Side-chain replacements in a minibinder against Rv1816

The target was the HTH-type transcriptional regulator Rv1816 from Mycobacterium tuberculosis.

Target sequence: MCQTCRVGKRRDAREQIEAKIVELGRRQLLDHGAAGLSLRAIARNLGMVSSAVYRYVSSRDELLTLLLVDAYSDLADTVDRARDDTVADSWSDDVIAIARAVRGWAVTNPARWALLYGSPVPGYHAPPDRTAGVATRVVGAFFDAIAAGIATGDIRLTDDVAPQPMSSDFEKIRQEFGFPGDDRVVTKCFLLWAGVVGAISLEVFGQYGADMLTDPGVVFDAQTRLLVAVLAEH

Starting binder sequence: SLAAKIAALVIEYLAEVAEVIEKYEAIVGSGEPTPEDEYEFRRQMRKARRMFRAKLKRIIREYEEELAEQ

Structure prediction before any mutation:
Amino acid sequence: MCQTCRVGKRRDAREQIEAKIVELGRRQLLDHGAAGLSLRAIARNLGMVSSAVYRYVSSRDELLTLLLVDAYSDLADTVDRARDDTVADSWSDDVIAIARAVRGWAVTNPARWALLYGSPVPGYHAPPDRTAGVATRVVGAFFDAIAAGIATGDIRLTDDVAPQPMSSDFEKIRQEFGFPGDDRVVTKCFLLWAGVVGAISLEVFGQYGADMLTDPGVVFDAQTRLLVAVLAEH
Amino acid sequence: SLAAKIAALVIEYLAEVAEVIEKYEAIVGSGEPTPEDEYEFRRQMRKARRMFRAKLKRIIREYEEELAEQ
Repeated sequence: MCQTCRVGKRRDAREQIEAKIVELGRRQLLDHGAAGLSLRAIARNLGMVSSAVYRYVSSRDELLTLLLVDAYSDLADTVDRARDDTVADSWSDDVIAIARAVRGWAVTNPARWALLYGSPVPGYHAPPDRTAGVATRVVGAFFDAIAAGIATGDIRLTDDVAPQPMSSDFEKIRQEFGFPGDDRVVTKCFLLWAGVVGAISLEVFGQYGADMLTDPGVVFDAQTRLLVAVLAEH
Repeated sequence: SLAAKIAALVIEYLAEVAEVIEKYEAIVGSGEPTPEDEYEFRRQMRKARRMFRAKLKRIIREYEEELAEQ
């Protein structure tokens, strides 16, 4: 067996162990929330001494970071698959498809939704260099769909708009995502994102109450269509 | 003309795709691509395709509107 093949096998084995650790961490999130995460319990379930698990996951904060990356990646992959499986005829249908896929994932993964968009975990700060890339993939998909709307002419840009206090921040966002919208369109994108995350969170965290809505999905679709209408409004 | 506008769009699209491929090939040539590198490649390719379709749709619509005004 060549040296390259042996290196490949060792990477595969490490990745398999890390995947098992993440899987056990997901179960702990479901059963006990972030406060109940325990590397000792994970080590016990894997048949490892506690000190051995540190070769894979150095701390509880690292476990949280792995769980965040795993959740963001799975959400974003789910969105990408939904968009690839259903080729939207228009930019607005693409926006709706992205929003529906995000909701579908959240409804089936409420503990992971809570990790991403719920209450902050005390004492934990997600390292931007590890999390920002995956955390922004869905927002990037929304920006790309909206960019197509600008290209069709359905979303109009405004000439002669005076700089706003937020303009330098929005320029950084435009550069990060390669987004051709002006400050006004970027503001509407923030509204869309806030509306999507907010509506999903109200549903997933039980804020509508158990019996208020017969079909929360119908309400979500209506809200998403209104948000799309705001983007097309001049 | 309509044909001229479409030809210009195809040239623009092919140049954009070539740039995305060249950038990714440079990453592969300097090491193993990360999952983030692979995602960005797929995103840029998808974005290029969607922009081409959107611009083509606009060109056709504007042409049809010009015909309706005659």

All structures and binding changes described here were predicted by computation, not measured.

The first design combined R50L, A54S and K55F in the binder's second helix. Arg50 had formed a salt bridge with target Asp94 but lay near the like-charged target Arg83; Ala54 had rested on target Ala148, and Lys55 had grazed target Ala151. Predicted affinity was higher, and this became the parent sequence. The binder shifted, setting Leu50 against target Ser90, Trp91, Asp94, Ala145 and Ala148. Ser54 hydrogen-bonded to the target's Trp91 backbone, and Phe55 covered target Ala151 and Thr152. Better nonpolar packing and less repulsion probably contributed, though no single replacement could be credited.

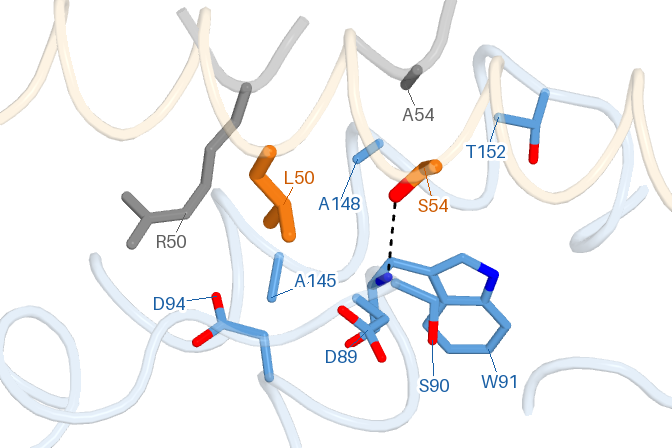
R50L and A54S near target Trp91, Asp94 and Ala148, with old side chains gray, new ones orange and target residues blue. In every panel, a dashed line is a polar contact in that particular model; the discussion ignores those that don't recur across predictions.

L50I altered the leucine lying between target Trp91, Asp94 and Ala148. The predicted effect was positive, and the replacement was kept. Ile50 touched target Ala88, Ser90 and Asp94. Since both side chains are nonpolar and equal in size, isoleucine's branching nearer the backbone may have fitted this surface better.

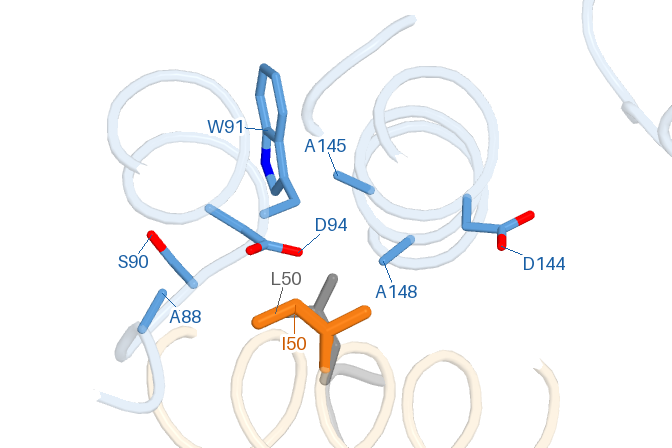
L50I among target Ala88, Ser90, Trp91 and Asp94.

A4E replaced an alanine in the binder's first helix that had no lasting target contact. Predicted binding was essentially unchanged, so the parent sequence stayed. Glu4 also lay away from the interface, the likely reason it mattered little.

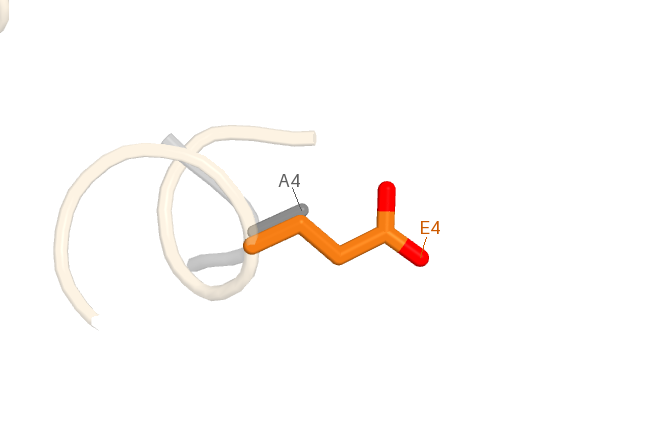
A4E, with no target residue close enough to draw.

R43D, I50Q and R58H came together. Arg43 had paired with target Asp144 and hydrogen-bonded to the target's Phe177 backbone, Ile50 had touched target Ala88, Ser90 and Asp94, and Arg58 had bonded to the target's Thr152 backbone. The predicted loss was large. The binder could not be placed reliably, leaving its contacts unknown, although repulsion between Asp43 and target Asp144 was one plausible cause.

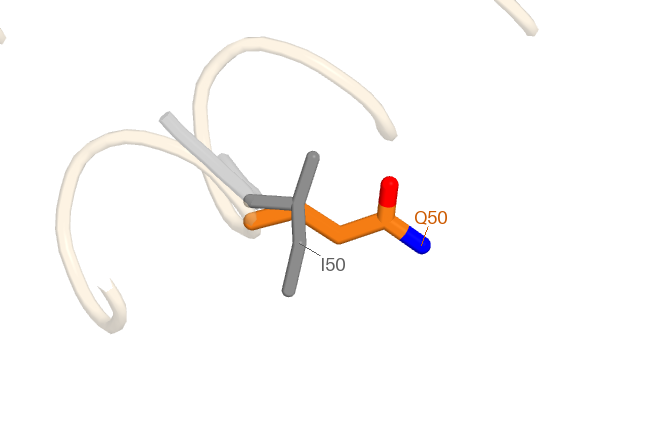
I50Q, with the old binder overlaid on the new pose and no target residue within drawing range.

R46Y replaced an arginine that bridged target Asp80 and Asp84 while lying near target Arg83. Predicted binding was much weaker. Tyr46 leaned on target Arg83 and hydrogen-bonded to target Asp94, apparently a poor exchange for charge pairing with the acidic patch.

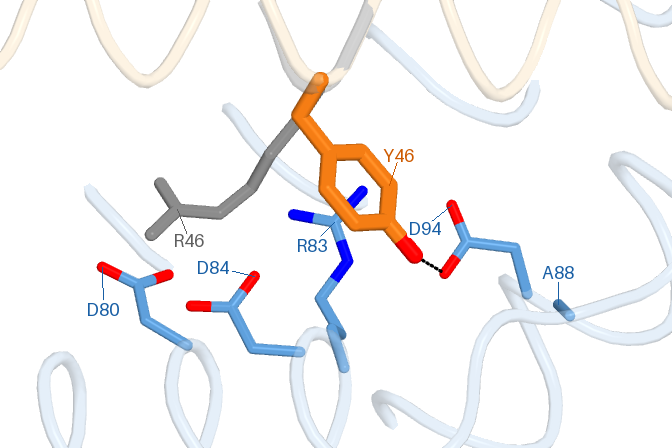
R46Y beside target Asp80, Arg83, Asp84 and Asp94.

R43Y changed the arginine that held target Asp144 and the target's Phe177 backbone. It was expected to hurt considerably. Tyr43 still touched target Asp144 but made neither the salt bridge nor the backbone bond. The binder also shifted, parting Arg46 from target Asp80, which suggested that Arg43 helped position the helix.

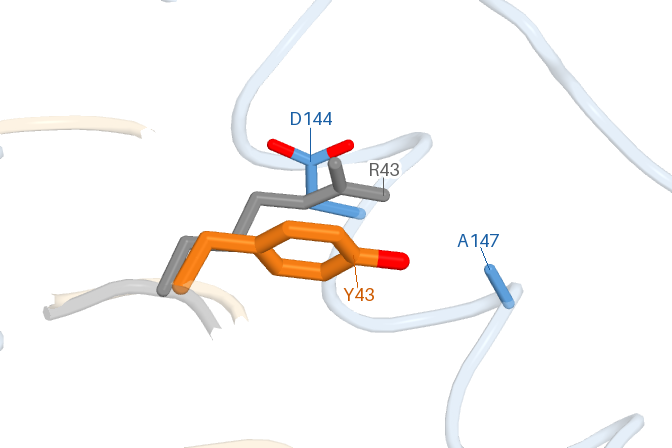
R43Y near target Asp144 and Ala147, with the old binder overlaid on the new pose.

R46H put histidine where arginine had paired with target Asp80 and Asp84. Predicted affinity was lower. His46 touched both and hydrogen-bonded to target Asp84, but formed no salt bridge, as expected of a mostly neutral side chain. Staying on the acidic patch may explain why it cost less than tyrosine.

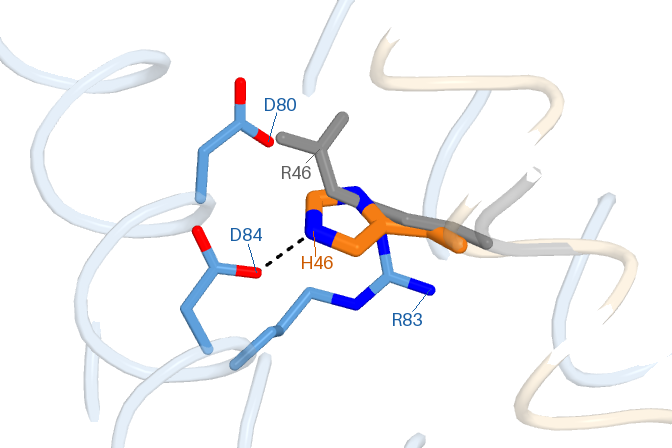
R46H beside target Asp80, Arg83 and Asp84.

The next design joined I50L, R53F and R58K. Ile50 had sat by target Ala88, and Arg58 by target Thr152. Arg53 had paired with target Asp89 and bonded to the backbone of target Val87 and Ala88. The predicted effect was negative. Phe53 lay on the same loop without those polar bonds, Leu50 turned toward target Ala145 and Ala148, and Lys58 kept the arginine's contacts. Both the lost bonds and the return to leucine probably contributed.

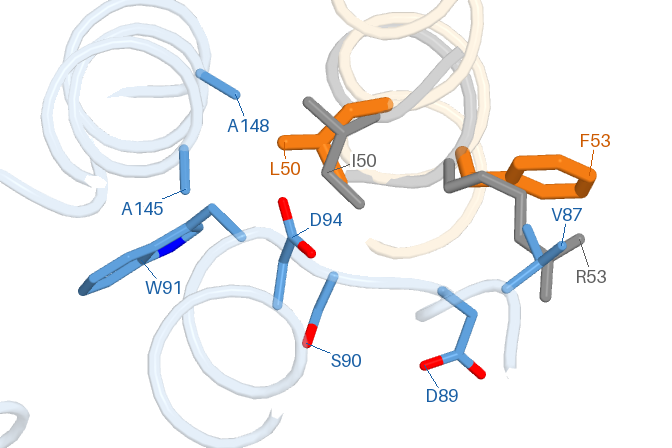
I50L and R53F near target Val87, Asp89, Trp91 and Asp94.

R49F replaced an arginine that paired with target Asp84 and rested on target Val87. Predicted affinity was far lower. Phe49 found no stable partner, and Arg46 lost its bridge to target Asp80. A nonpolar ring seemed ill suited to this acidic edge.

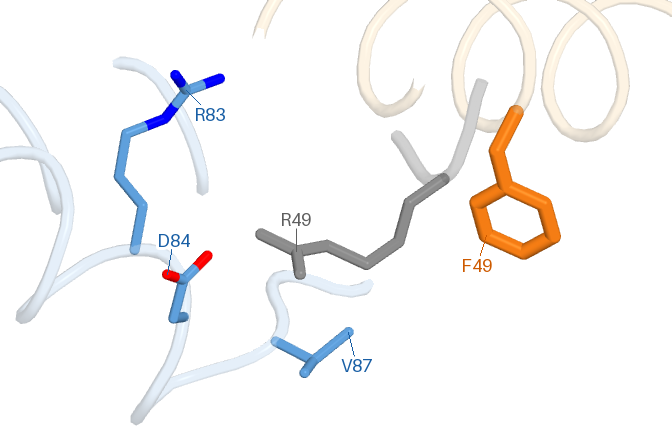
R49F near target Arg83, Asp84 and Val87.

R58Y changed the arginine that lay against target Thr152 and bonded to its backbone. The predicted effect was about neutral, and the replacement was not adopted. Tyr58 kept the packing without the hydrogen bond, suggesting that this bond was dispensable.

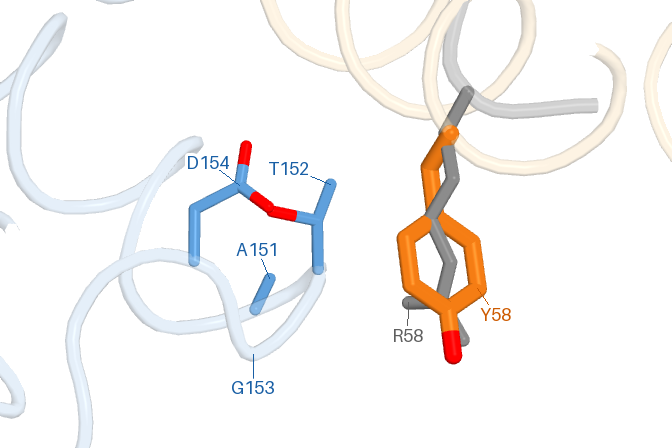
R58Y beside target Ala151, Thr152 and Asp154.

M51V shortened the side chain covering target Ala148 and Ala151. A large predicted loss followed. Val51 touched the same alanines, so its own contacts did not explain the result. Elsewhere, Arg43 lost its bond to target Phe177 and Tyr39 left target Arg137; valine, which favors helices less than methionine, may have disturbed the helix's seating.

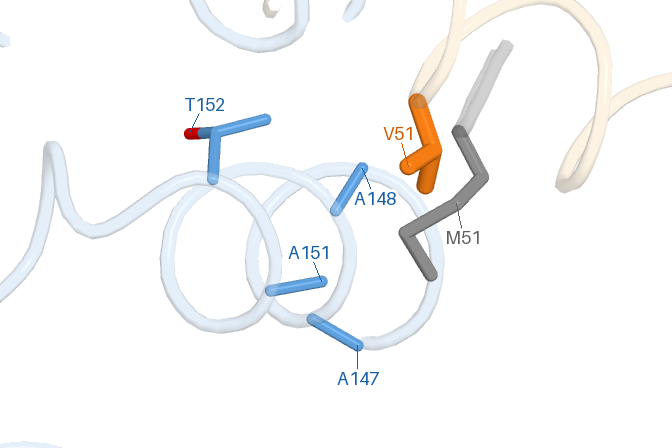
M51V facing target Ala148 and Ala151.

S54W, F55W and K57R were made together. Ser54 had bonded to the target's Trp91 backbone, Phe55 had covered target Ala151 and Thr152, and Lys57 had paired with target Asp93. The predicted effect was strongly negative. Trp54 pressed on target Ser90, Trp91, Asp94 and Ala148, Trp55 retained only target Thr152, and Arg57 paired with target Asp89. Ile50 lost target Ala88 and Ser90, hinting at crowding by Trp54, though that replacement was not tested alone.

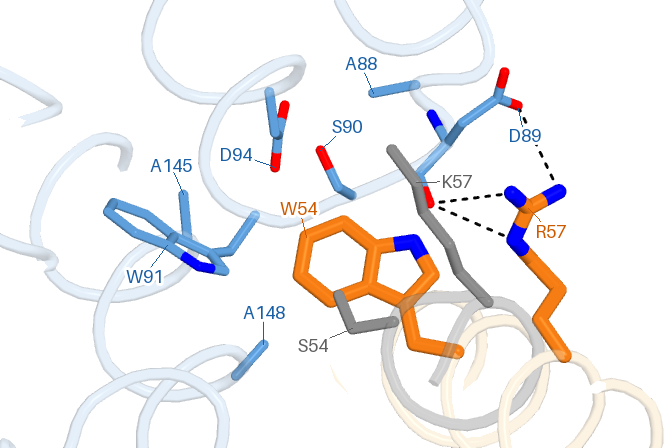
S54W and K57R near target Asp89, Ser90, Trp91 and Asp94.

Another design carried I50L, K57E and E62D. Ile50 had touched target Ala88, Ser90 and Asp94, Lys57 had bridged to target Asp93, and Glu62 had no regular partner. Predicted binding was weaker. Leu50 again faced target Ala145 and Ala148, Glu57 touched target Ser90 and approached the like-charged target Asp154, and Asp62 remained free. The charge reversal and the leucine were the likelier causes.

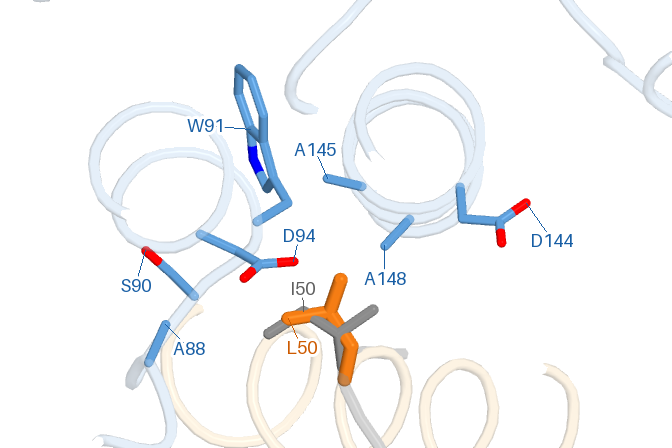
I50L among target Ala88, Trp91, Asp94 and Ala148.

R49K, I50L and R58K each preserved side-chain character. The old residues had contacted target Asp84 and Val87, the patch around target Ser90, and target Thr152, respectively. The combination was expected to hurt. Lys49 only brushed target Val87, Leu50 reached target Ala145 and Ala148, and Lys58 held target Thr152. Lysine may have lacked the reach to pair with target Asp84, but its effect could not be separated from leucine's.

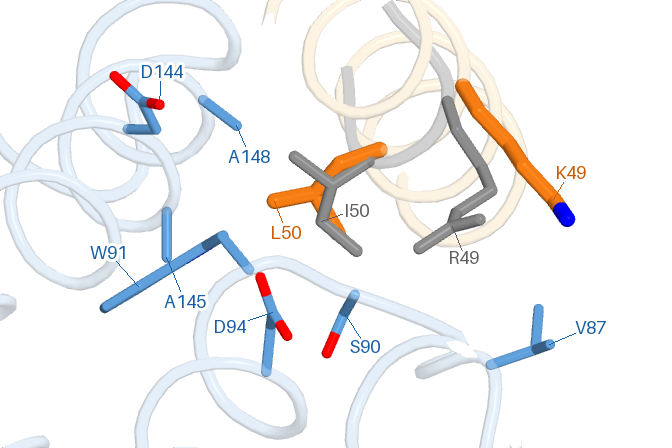
I50L and R49K near target Val87, Trp91 and Asp94.

M51W enlarged the side chain over target Ala148 and Ala151. Predicted affinity hardly moved, and the parent sequence kept methionine. Trp51 only skimmed those alanines, while Ile50 gained contact with target Trp91, perhaps compensating.

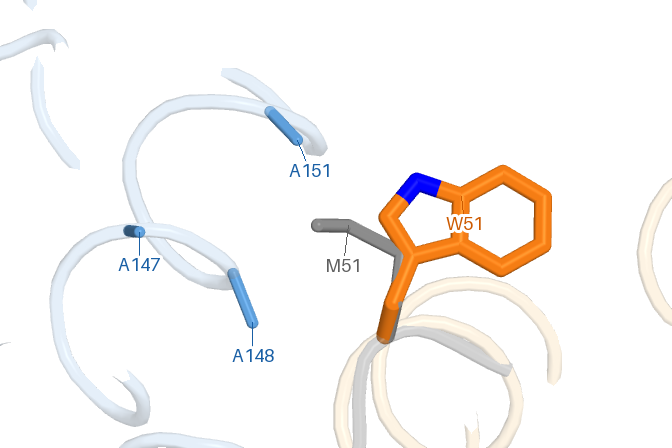
M51W facing target Ala147, Ala148 and Ala151.

R49Y exchanged the arginine on target Asp84 and Val87 for tyrosine. Predicted binding was far weaker. No trustworthy binding arrangement emerged, so the contacts were uncertain, but the result fitted a need for positive charge here.

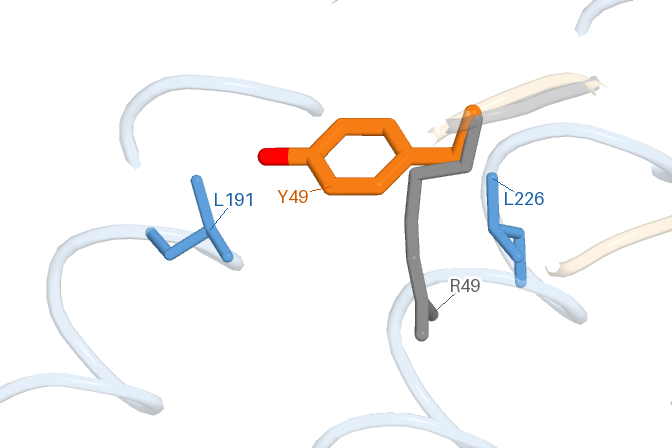
R49Y with target Leu191 and Leu226, the old binder overlaid on the new pose.

R58K, made alone, replaced the arginine resting on target Thr152 and bonded to its backbone. There was a slight predicted gain, and this became the parent sequence. Lys58 made the same contacts, which left the gain unexplained. It did suggest that the earlier losses involving R58K arose from the accompanying replacements.

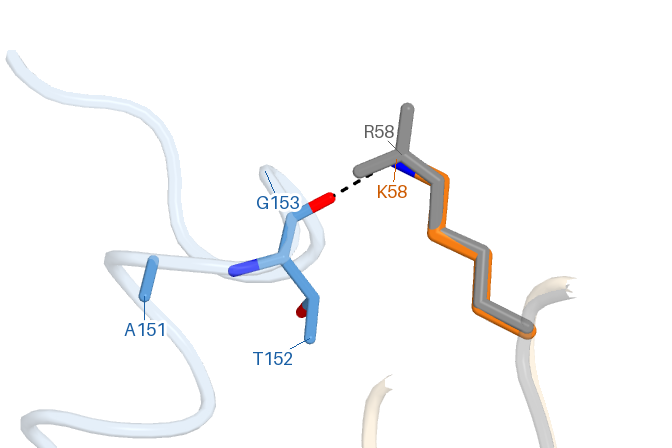
R58K beside target Ala151, Thr152 and Gly153.

R49D, F55G and K58L were then combined. Arg49 had engaged target Arg83, Asp84 and Val87, Phe55 had covered target Ala151 and Thr152, and Lys58 had bonded to target Thr152. Predicted affinity was much lower. Asp49 had no lasting contact, and Gly55 and Leu58 scarcely reached target Thr152. An acid near target Asp84, lost aromatic packing and glycine's flexibility could all have contributed.

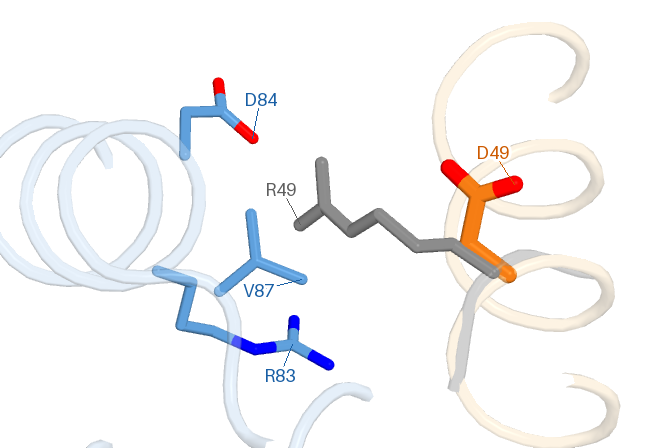
R49D near target Arg83, Asp84 and Val87.

The best design overall carried R50I, A54S, K55F and R58K relative to the start. Its predicted binding was far stronger, and its interface was modelled with confidence.

Best binder sequence: SLAAKIAALVIEYLAEVAEVIEKYEAIVGSGEPTPEDEYEFRRQMRKARIMFRSFLKKIIREYEEELAEQ

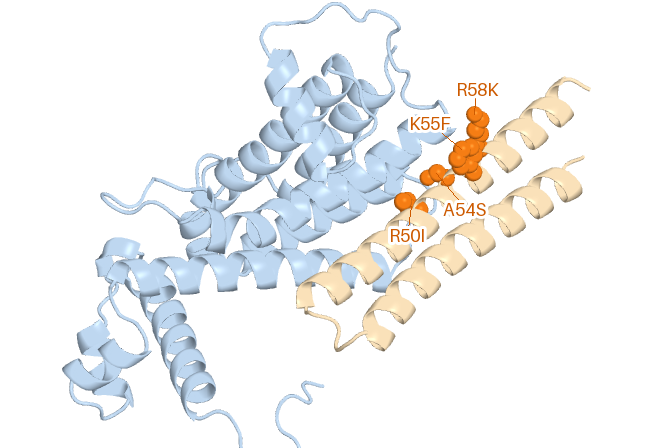
The whole complex, with the target pale blue, the binder pale orange and side chains differing from the start as orange spheres.

Against this target, the predictions favored a helix with a nonpolar center flanked by positive charges. Arginine mattered most clearly at binder position 43, facing target Asp144, at 46, facing target Asp80 and Asp84, and at 49, also facing target Asp84. Binder Arg53 and Lys57 paired with target Asp89 and Asp93, though evidence for their value came only from combined replacements.

In the binder's center, the predictions preferred isoleucine to leucine at 50 and accepted methionine or tryptophan at 51. A small hydrogen-bonding serine at 54 and phenylalanine at 55 were supported as part of a group. Position 58 was tolerant, with lysine slightly ahead. The predictions argued against aromatic rings at 43, 46 and 49 and valine at 51 and, less directly, against acids at 43, 49 or 57, great bulk at 54 and glycine at 55.